# Reading a nanobody interface with archaeal SRP19, mutation by mutation

The target was the archaeal signal recognition particle 19 kDa protein (SRP19): MAYDDDTAIVLWPEYFDSGLTRAQGRRLPTALCVKQPSLDMIAKGAILLDLEYRVIEDKSYPSDWPSKRGCVRVEKGKMKKSEILPKIGEILVKNQK

The starting binder was a nanobody (VHH): EVQLVESGGGVVQPGGSLRLSCAASGFTFDVYAMSWVRQAPGKGPEWVSSIKYDGGKKLYADSVKGRFTISRDNSKNTLYLQMNSLRPEDTALYYCARDSYGSARGSEDRYYSHSSQGTLVTVSS

The site combined a target helix bearing D40, A43, K44 and I47, a strand running from Y53 through R54 to V55, and the loop residue E57. The binder's CDR1 and CDR2 lay mainly against the helix, while CDR3 met the strand and E57. Numbering is sequential along each chain and follows no antibody scheme. Both chains had a Y53, so watch which one is meant.

None of these binders was made or assayed, so every structure and binding effect is a prediction. A script chose the mutations, each time applying them to the best binder so far, called the template.

## S100D/R110L

Both mutations fell in CDR3. Binder S100 made a backbone-to-backbone hydrogen bond with target V55, while R110 had no lasting contact with the target. In silico, the pair raised affinity, and this design became the template.

D100 kept the backbone bond, lay against target R54 and formed a salt bridge with it. Binder H114 also gained a hydrogen bond to target E57, while L110 stayed out of the interface. Pairing an acid with the arginine plausibly helped, but the mutations arrived together, so neither could take the credit alone.

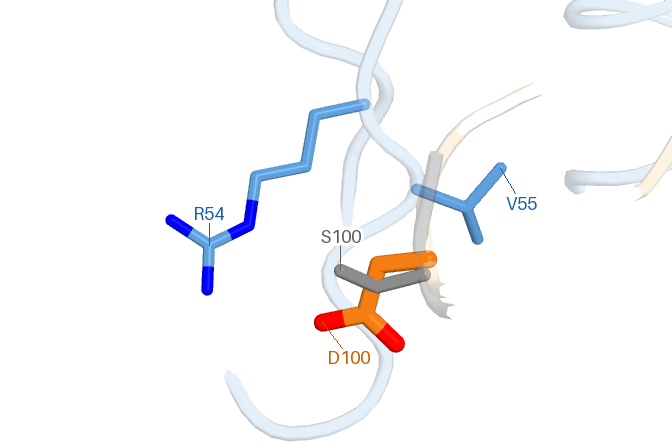
S100D beside target R54 and V55, with the old side chain in gray, the new one in orange and target residues in blue. The close-ups each come from a single predicted structure, whose polar contacts are dashed; the text follows the consensus of the predictions, so the two can differ.

## D30S

Binder D30, in CDR1, formed a salt bridge with K44 on the target helix. Adding D30S made essentially no difference to predicted binding, and the template stayed.

The serine lost the bridge and only grazed target I47. Salt bridges near solvent often gain little over leaving both charges hydrated, which may be why this one was dispensable.

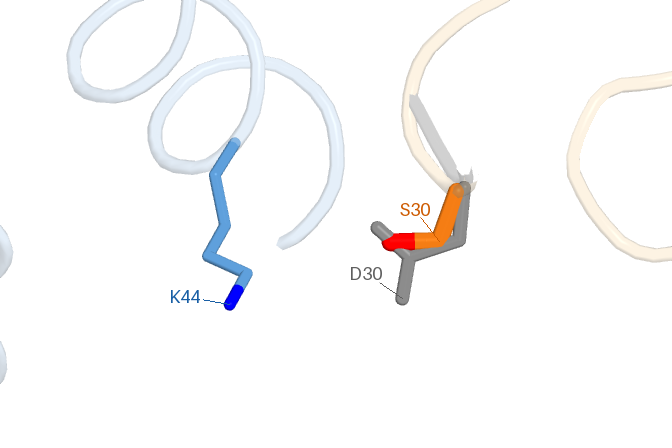
D30S shown with target K44.

## Y101D

In CDR3, binder Y101 rested against target R54. With aspartate in its place, the binder was predicted to hold the target far more loosely, and the mutation was dropped.

No reliable bound arrangement emerged, so there were no new contacts to inspect. An acid beside arginine looks attractive on paper, but a tyrosine ring offers a broad surface that a short carboxylate probably could not replace.

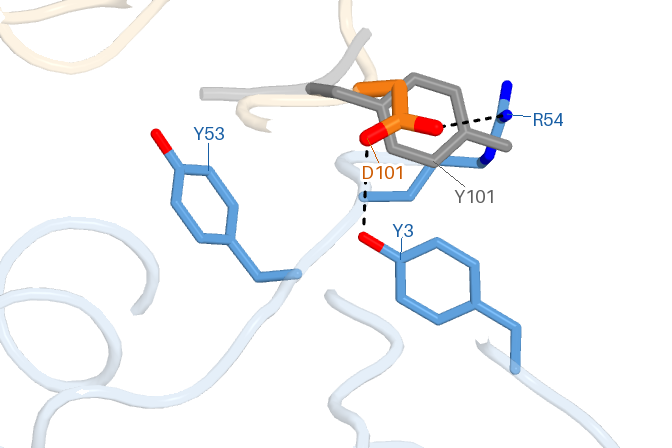
Y101D shown with target Y3, Y53 and R54.

## Y53F

The binder's Y53, in CDR2, leaned on target I47. With Y53F, modelled binding held steady, and the template kept its tyrosine.

Phenylalanine made the same contact. The hydroxyl therefore seemed unimportant, as one might expect opposite a purely hydrocarbon side chain.

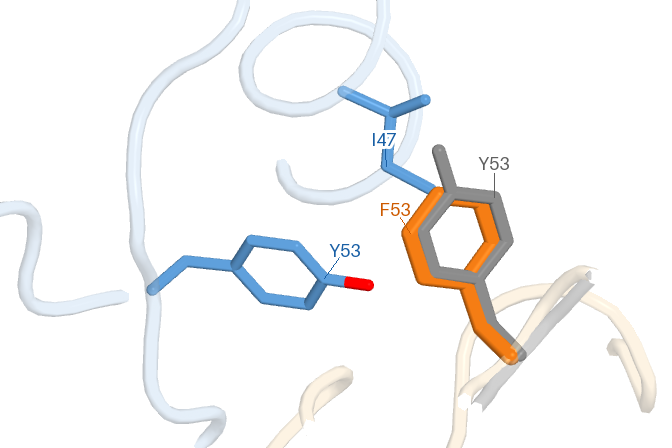
Binder Y53F shown with target I47 and Y53.

## Y53M

This design replaced the same ring on target I47 with a flexible methionine. The binder bearing Y53M was expected to stick about as well as the template, and it was not carried forward.

M53 still reached I47. Elsewhere, binder V31 lost its packing against target A43 and I47, while binder Y101 gained a hydrogen bond to target R54. Those shifts may have offset each other, and an aromatic ring was apparently not required here.

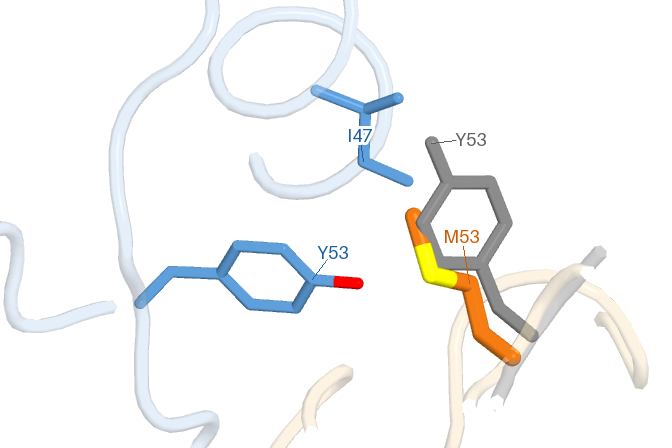
Binder Y53M shown with target I47 and Y53.

## Y101D/S113R

Binder Y101 lay against target R54, and S113, late in CDR3, just brushed target E57. In the calculations, mutating both lowered affinity, so the template was unchanged.

This time a bound arrangement could be read. D101 formed a salt bridge with target R54, and R113 packed against and paired with target E57 and D58. Binder D100, however, lost its own bridge to R54, settled against target V55 and came near the like charge of E57. That repulsion and the missing ring likely outweighed the new charge pairs.

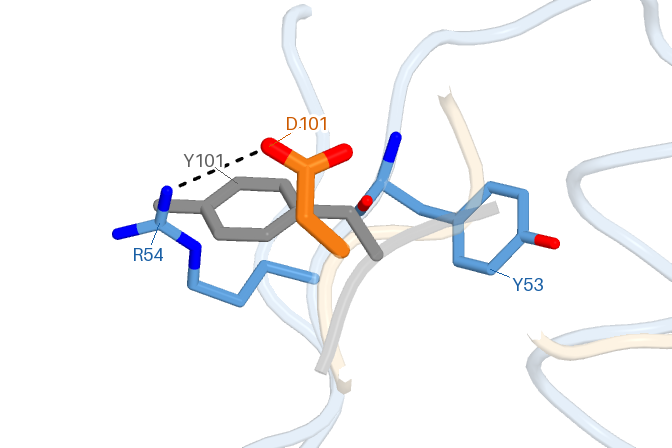
Y101D from the double mutant, shown with target Y53 and R54.

## F27L

Binder F27, at the start of CDR1, made only glancing contact with target D40. Introducing F27L left computed binding about the same, and the template was retained.

Leucine skimmed D40 just as lightly, suggesting that the ring contributed little to the interface.

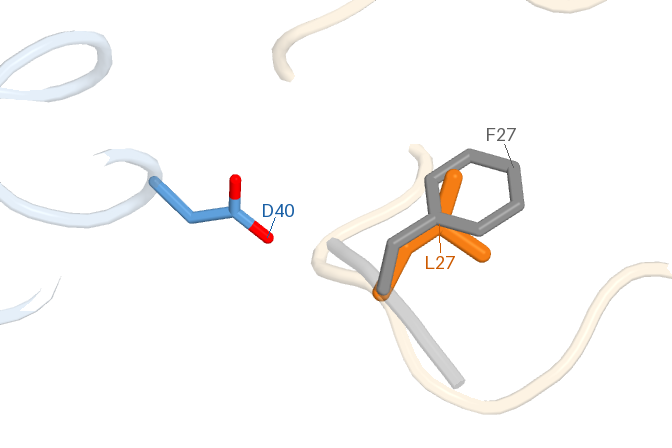
F27L shown with target D40.

## R98N

At the base of CDR3, binder R98 formed a salt bridge with target E57. Once it became asparagine, the binder was modelled as binding much more loosely, and the design was discarded.

The complex could not be placed with confidence. Asparagine has neither the charge nor the reach of arginine, so losing the E57 pairing was the likely cause, although R98 may also have supported the loop.

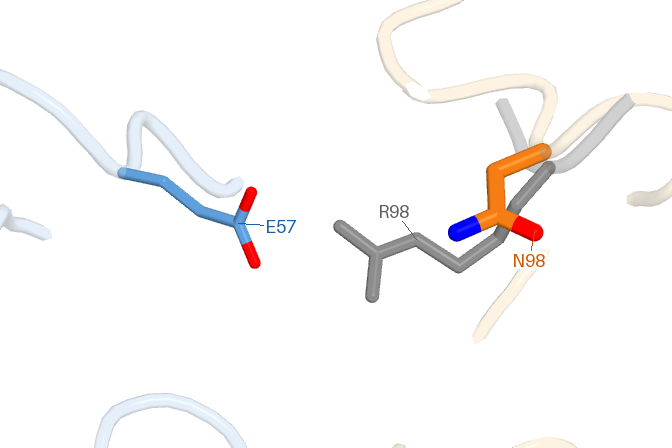
R98N laid onto the earlier design's pose, shown with target E57.

## D100E/S113D

Binder D100 packed and paired with target R54 and bonded to the V55 backbone, while S113 sat at the fringe of target E57. With D100E/S113D, predicted binding weakened sharply, and neither mutation was kept.

There was no trustworthy pose. The longer glutamate may have fitted poorly against the strand, or D113 may have repelled E57, but this design could not separate the two.

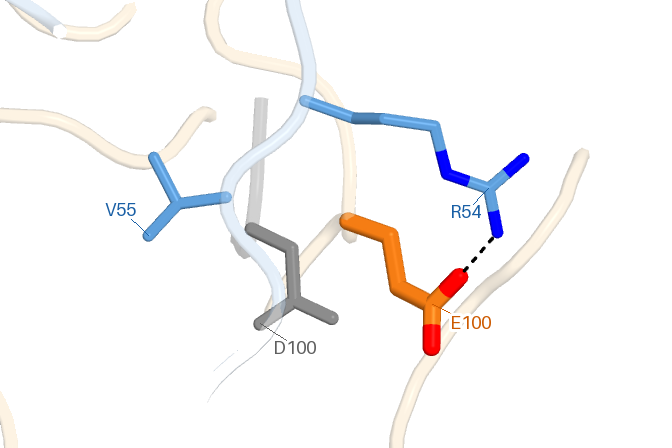
D100E shown with target R54 and V55.

## D100S/Y111D

Here binder D100, the partner of target R54 and V55, reverted to serine, and Y111, which had no persistent target contact, became aspartate. The resulting binder was predicted to stick about as well as the template, which stayed in place.

S100 kept the backbone bond to V55 and hydrogen-bonded to R54, while D111 made no stable contact. Unless D111 compensated indirectly, the salt bridge at position 100 was worth less than it looked, and R110L may have contributed to the earlier gain.

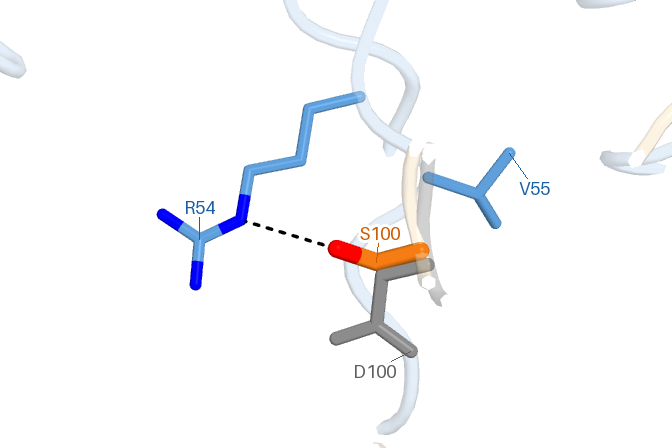
D100S shown with target R54 and V55.

## Y53L/Y111L

Two binder tyrosines became leucine: Y53, which touched target I47, and Y111, which had no regular partner on the target. In silico, affinity fell steeply, and the design was set aside.

No dependable complex was obtained. Since position 53 had accepted phenylalanine and methionine, and position 111 aspartate, simply losing either tyrosine was a poor explanation. Branched leucine might have fitted badly at one or both, but the cause remained unresolved.

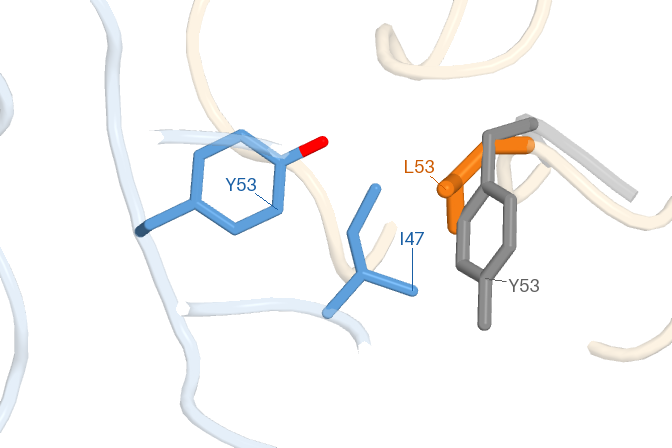
Binder Y53L shown with target I47 and Y53.

## Y32T

Binder Y32, in CDR1, hydrogen-bonded to target D40 and packed against both D40 and V55, spanning helix and strand. Adding Y32T made predicted binding far weaker, so the tyrosine stayed.

The variant had no convincing bound position. Threonine also carries a hydroxyl, but it was probably too short to deliver it to D40 or fill the space left by the ring.

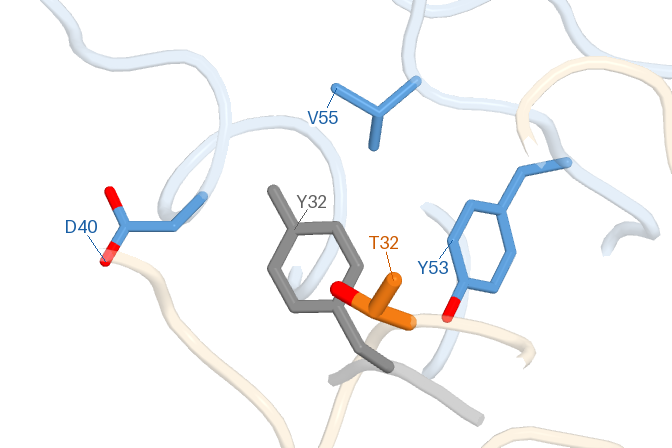
Y32T shown with target D40, Y53 and V55.

## D109G

Binder D109 sat in CDR3 without any consistent target contact. With glycine there, the binder was expected to bind more tightly, and this design became the template.

G109 did not engage the target either, so the contacts did not explain the gain. Removing a charge or freeing the backbone could have helped the loop settle, though that is conjecture.

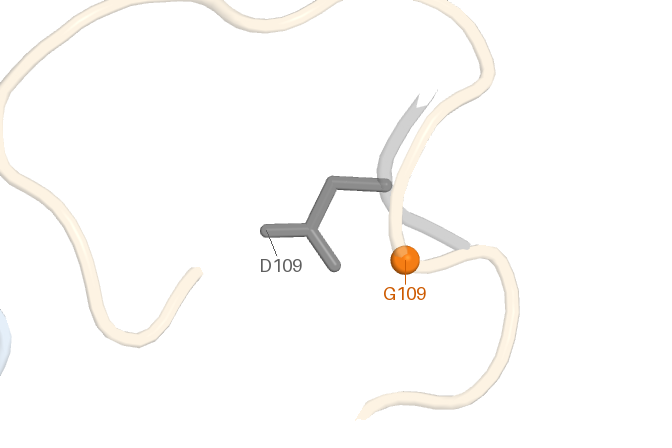
D109G, with no target residue near enough to be drawn.

## G102A

Binder G102, in CDR3, lightly touched the target's Y53. With G102A, computed binding weakened greatly, and the template kept its glycine.

The alanine packed against target Y53, but binder D100 lost both its packing and its salt bridge with target R54. Giving up that bridge had been tolerated in D100S/Y111D, so its loss here may have been a symptom of a loop displaced by the added methyl group.

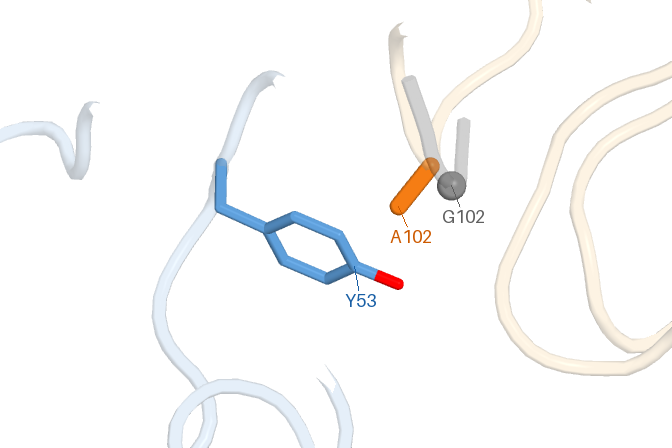
G102A shown with target Y53.

## F27Y

This mutation added a hydroxyl to binder F27, which only skimmed target D40. The F27Y binder was modelled as sticking about as well as the template and was not adopted.

The tyrosine's contact with D40 remained marginal. Together with F27L, this suggested a position that tolerated several bulky side chains.

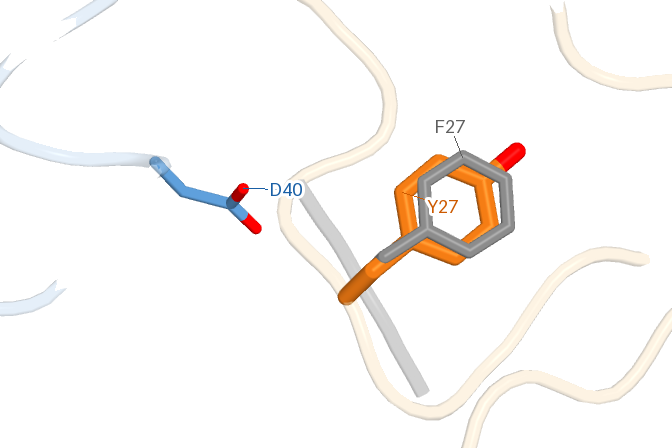
F27Y shown with target D40.

## T28W

Binder T28, in CDR1, lay against target D40 and hydrogen-bonded to it through both backbone and side chain. T28W raised the predicted affinity and was carried forward.

Tryptophan gave up the side-chain bond, kept the backbone one and spread across target D40, M41 and K44. Binder D100 stopped packing against target R54 but retained the salt bridge. The large indole probably gained more by covering methionine and the hydrocarbon stem of lysine than the hydroxyl had provided.

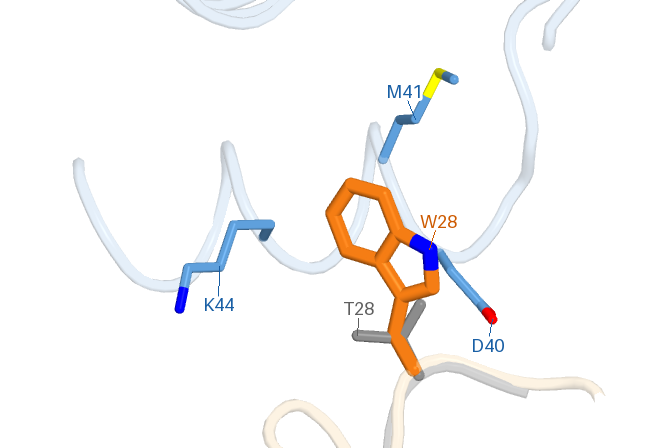
T28W shown with target D40, M41 and K44.

## T28W/S100D/D109G/R110L

The best design overall carried these four mutations: EVQLVESGGGVVQPGGSLRLSCAASGFWFDVYAMSWVRQAPGKGPEWVSSIKYDGGKKLYADSVKGRFTISRDNSKNTLYLQMNSLRPEDTALYYCARDDYGSARGSEGLYYSHSSQGTLVTVSS

It was predicted to bind far better than the starting nanobody, although confidence in its modelled interface was only moderate. In that model, binder S103 also hydrogen-bonded to target E52.

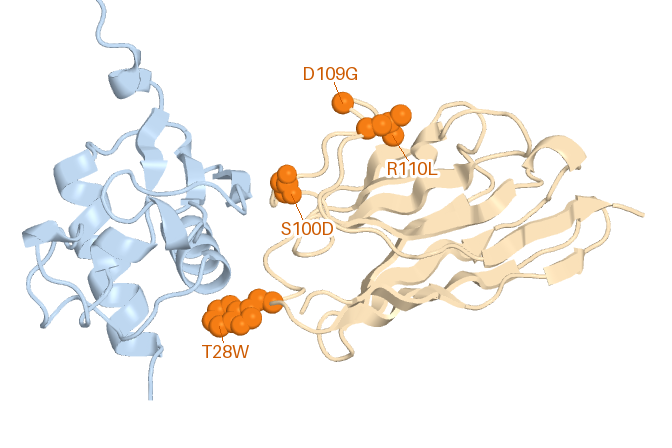
The whole final complex, with the target in pale blue, the binder in pale orange and side chains that differ from the start as orange spheres.

## What this target wants from a binder

Along the target helix, the predictions favored broad packing: tryptophan at binder position 28, and a tyrosine at 32 reaching target D40 and V55. Binder V31 also packed there but was never varied. Position 53 could cover target I47 with tyrosine, phenylalanine or methionine, while 27 and 30 tolerated the substitutions tried.

Along the strand and adjoining loop, they favored arginine at binder position 98 for target E57, aspartate or serine at 100 with its backbone bonded to target V55, tyrosine at 101 against target R54, and glycine at 102. Away from the contacts, glycine was preferred to aspartate at 109 for unclear reasons.

The predictions argued against shortening binder Y32, R98 or Y101 and against enlarging G102. D100E/S113D and Y53L/Y111L were disfavored as pairs. Extra salt bridges were no guarantee of better predicted binding when they came at the expense of existing packing.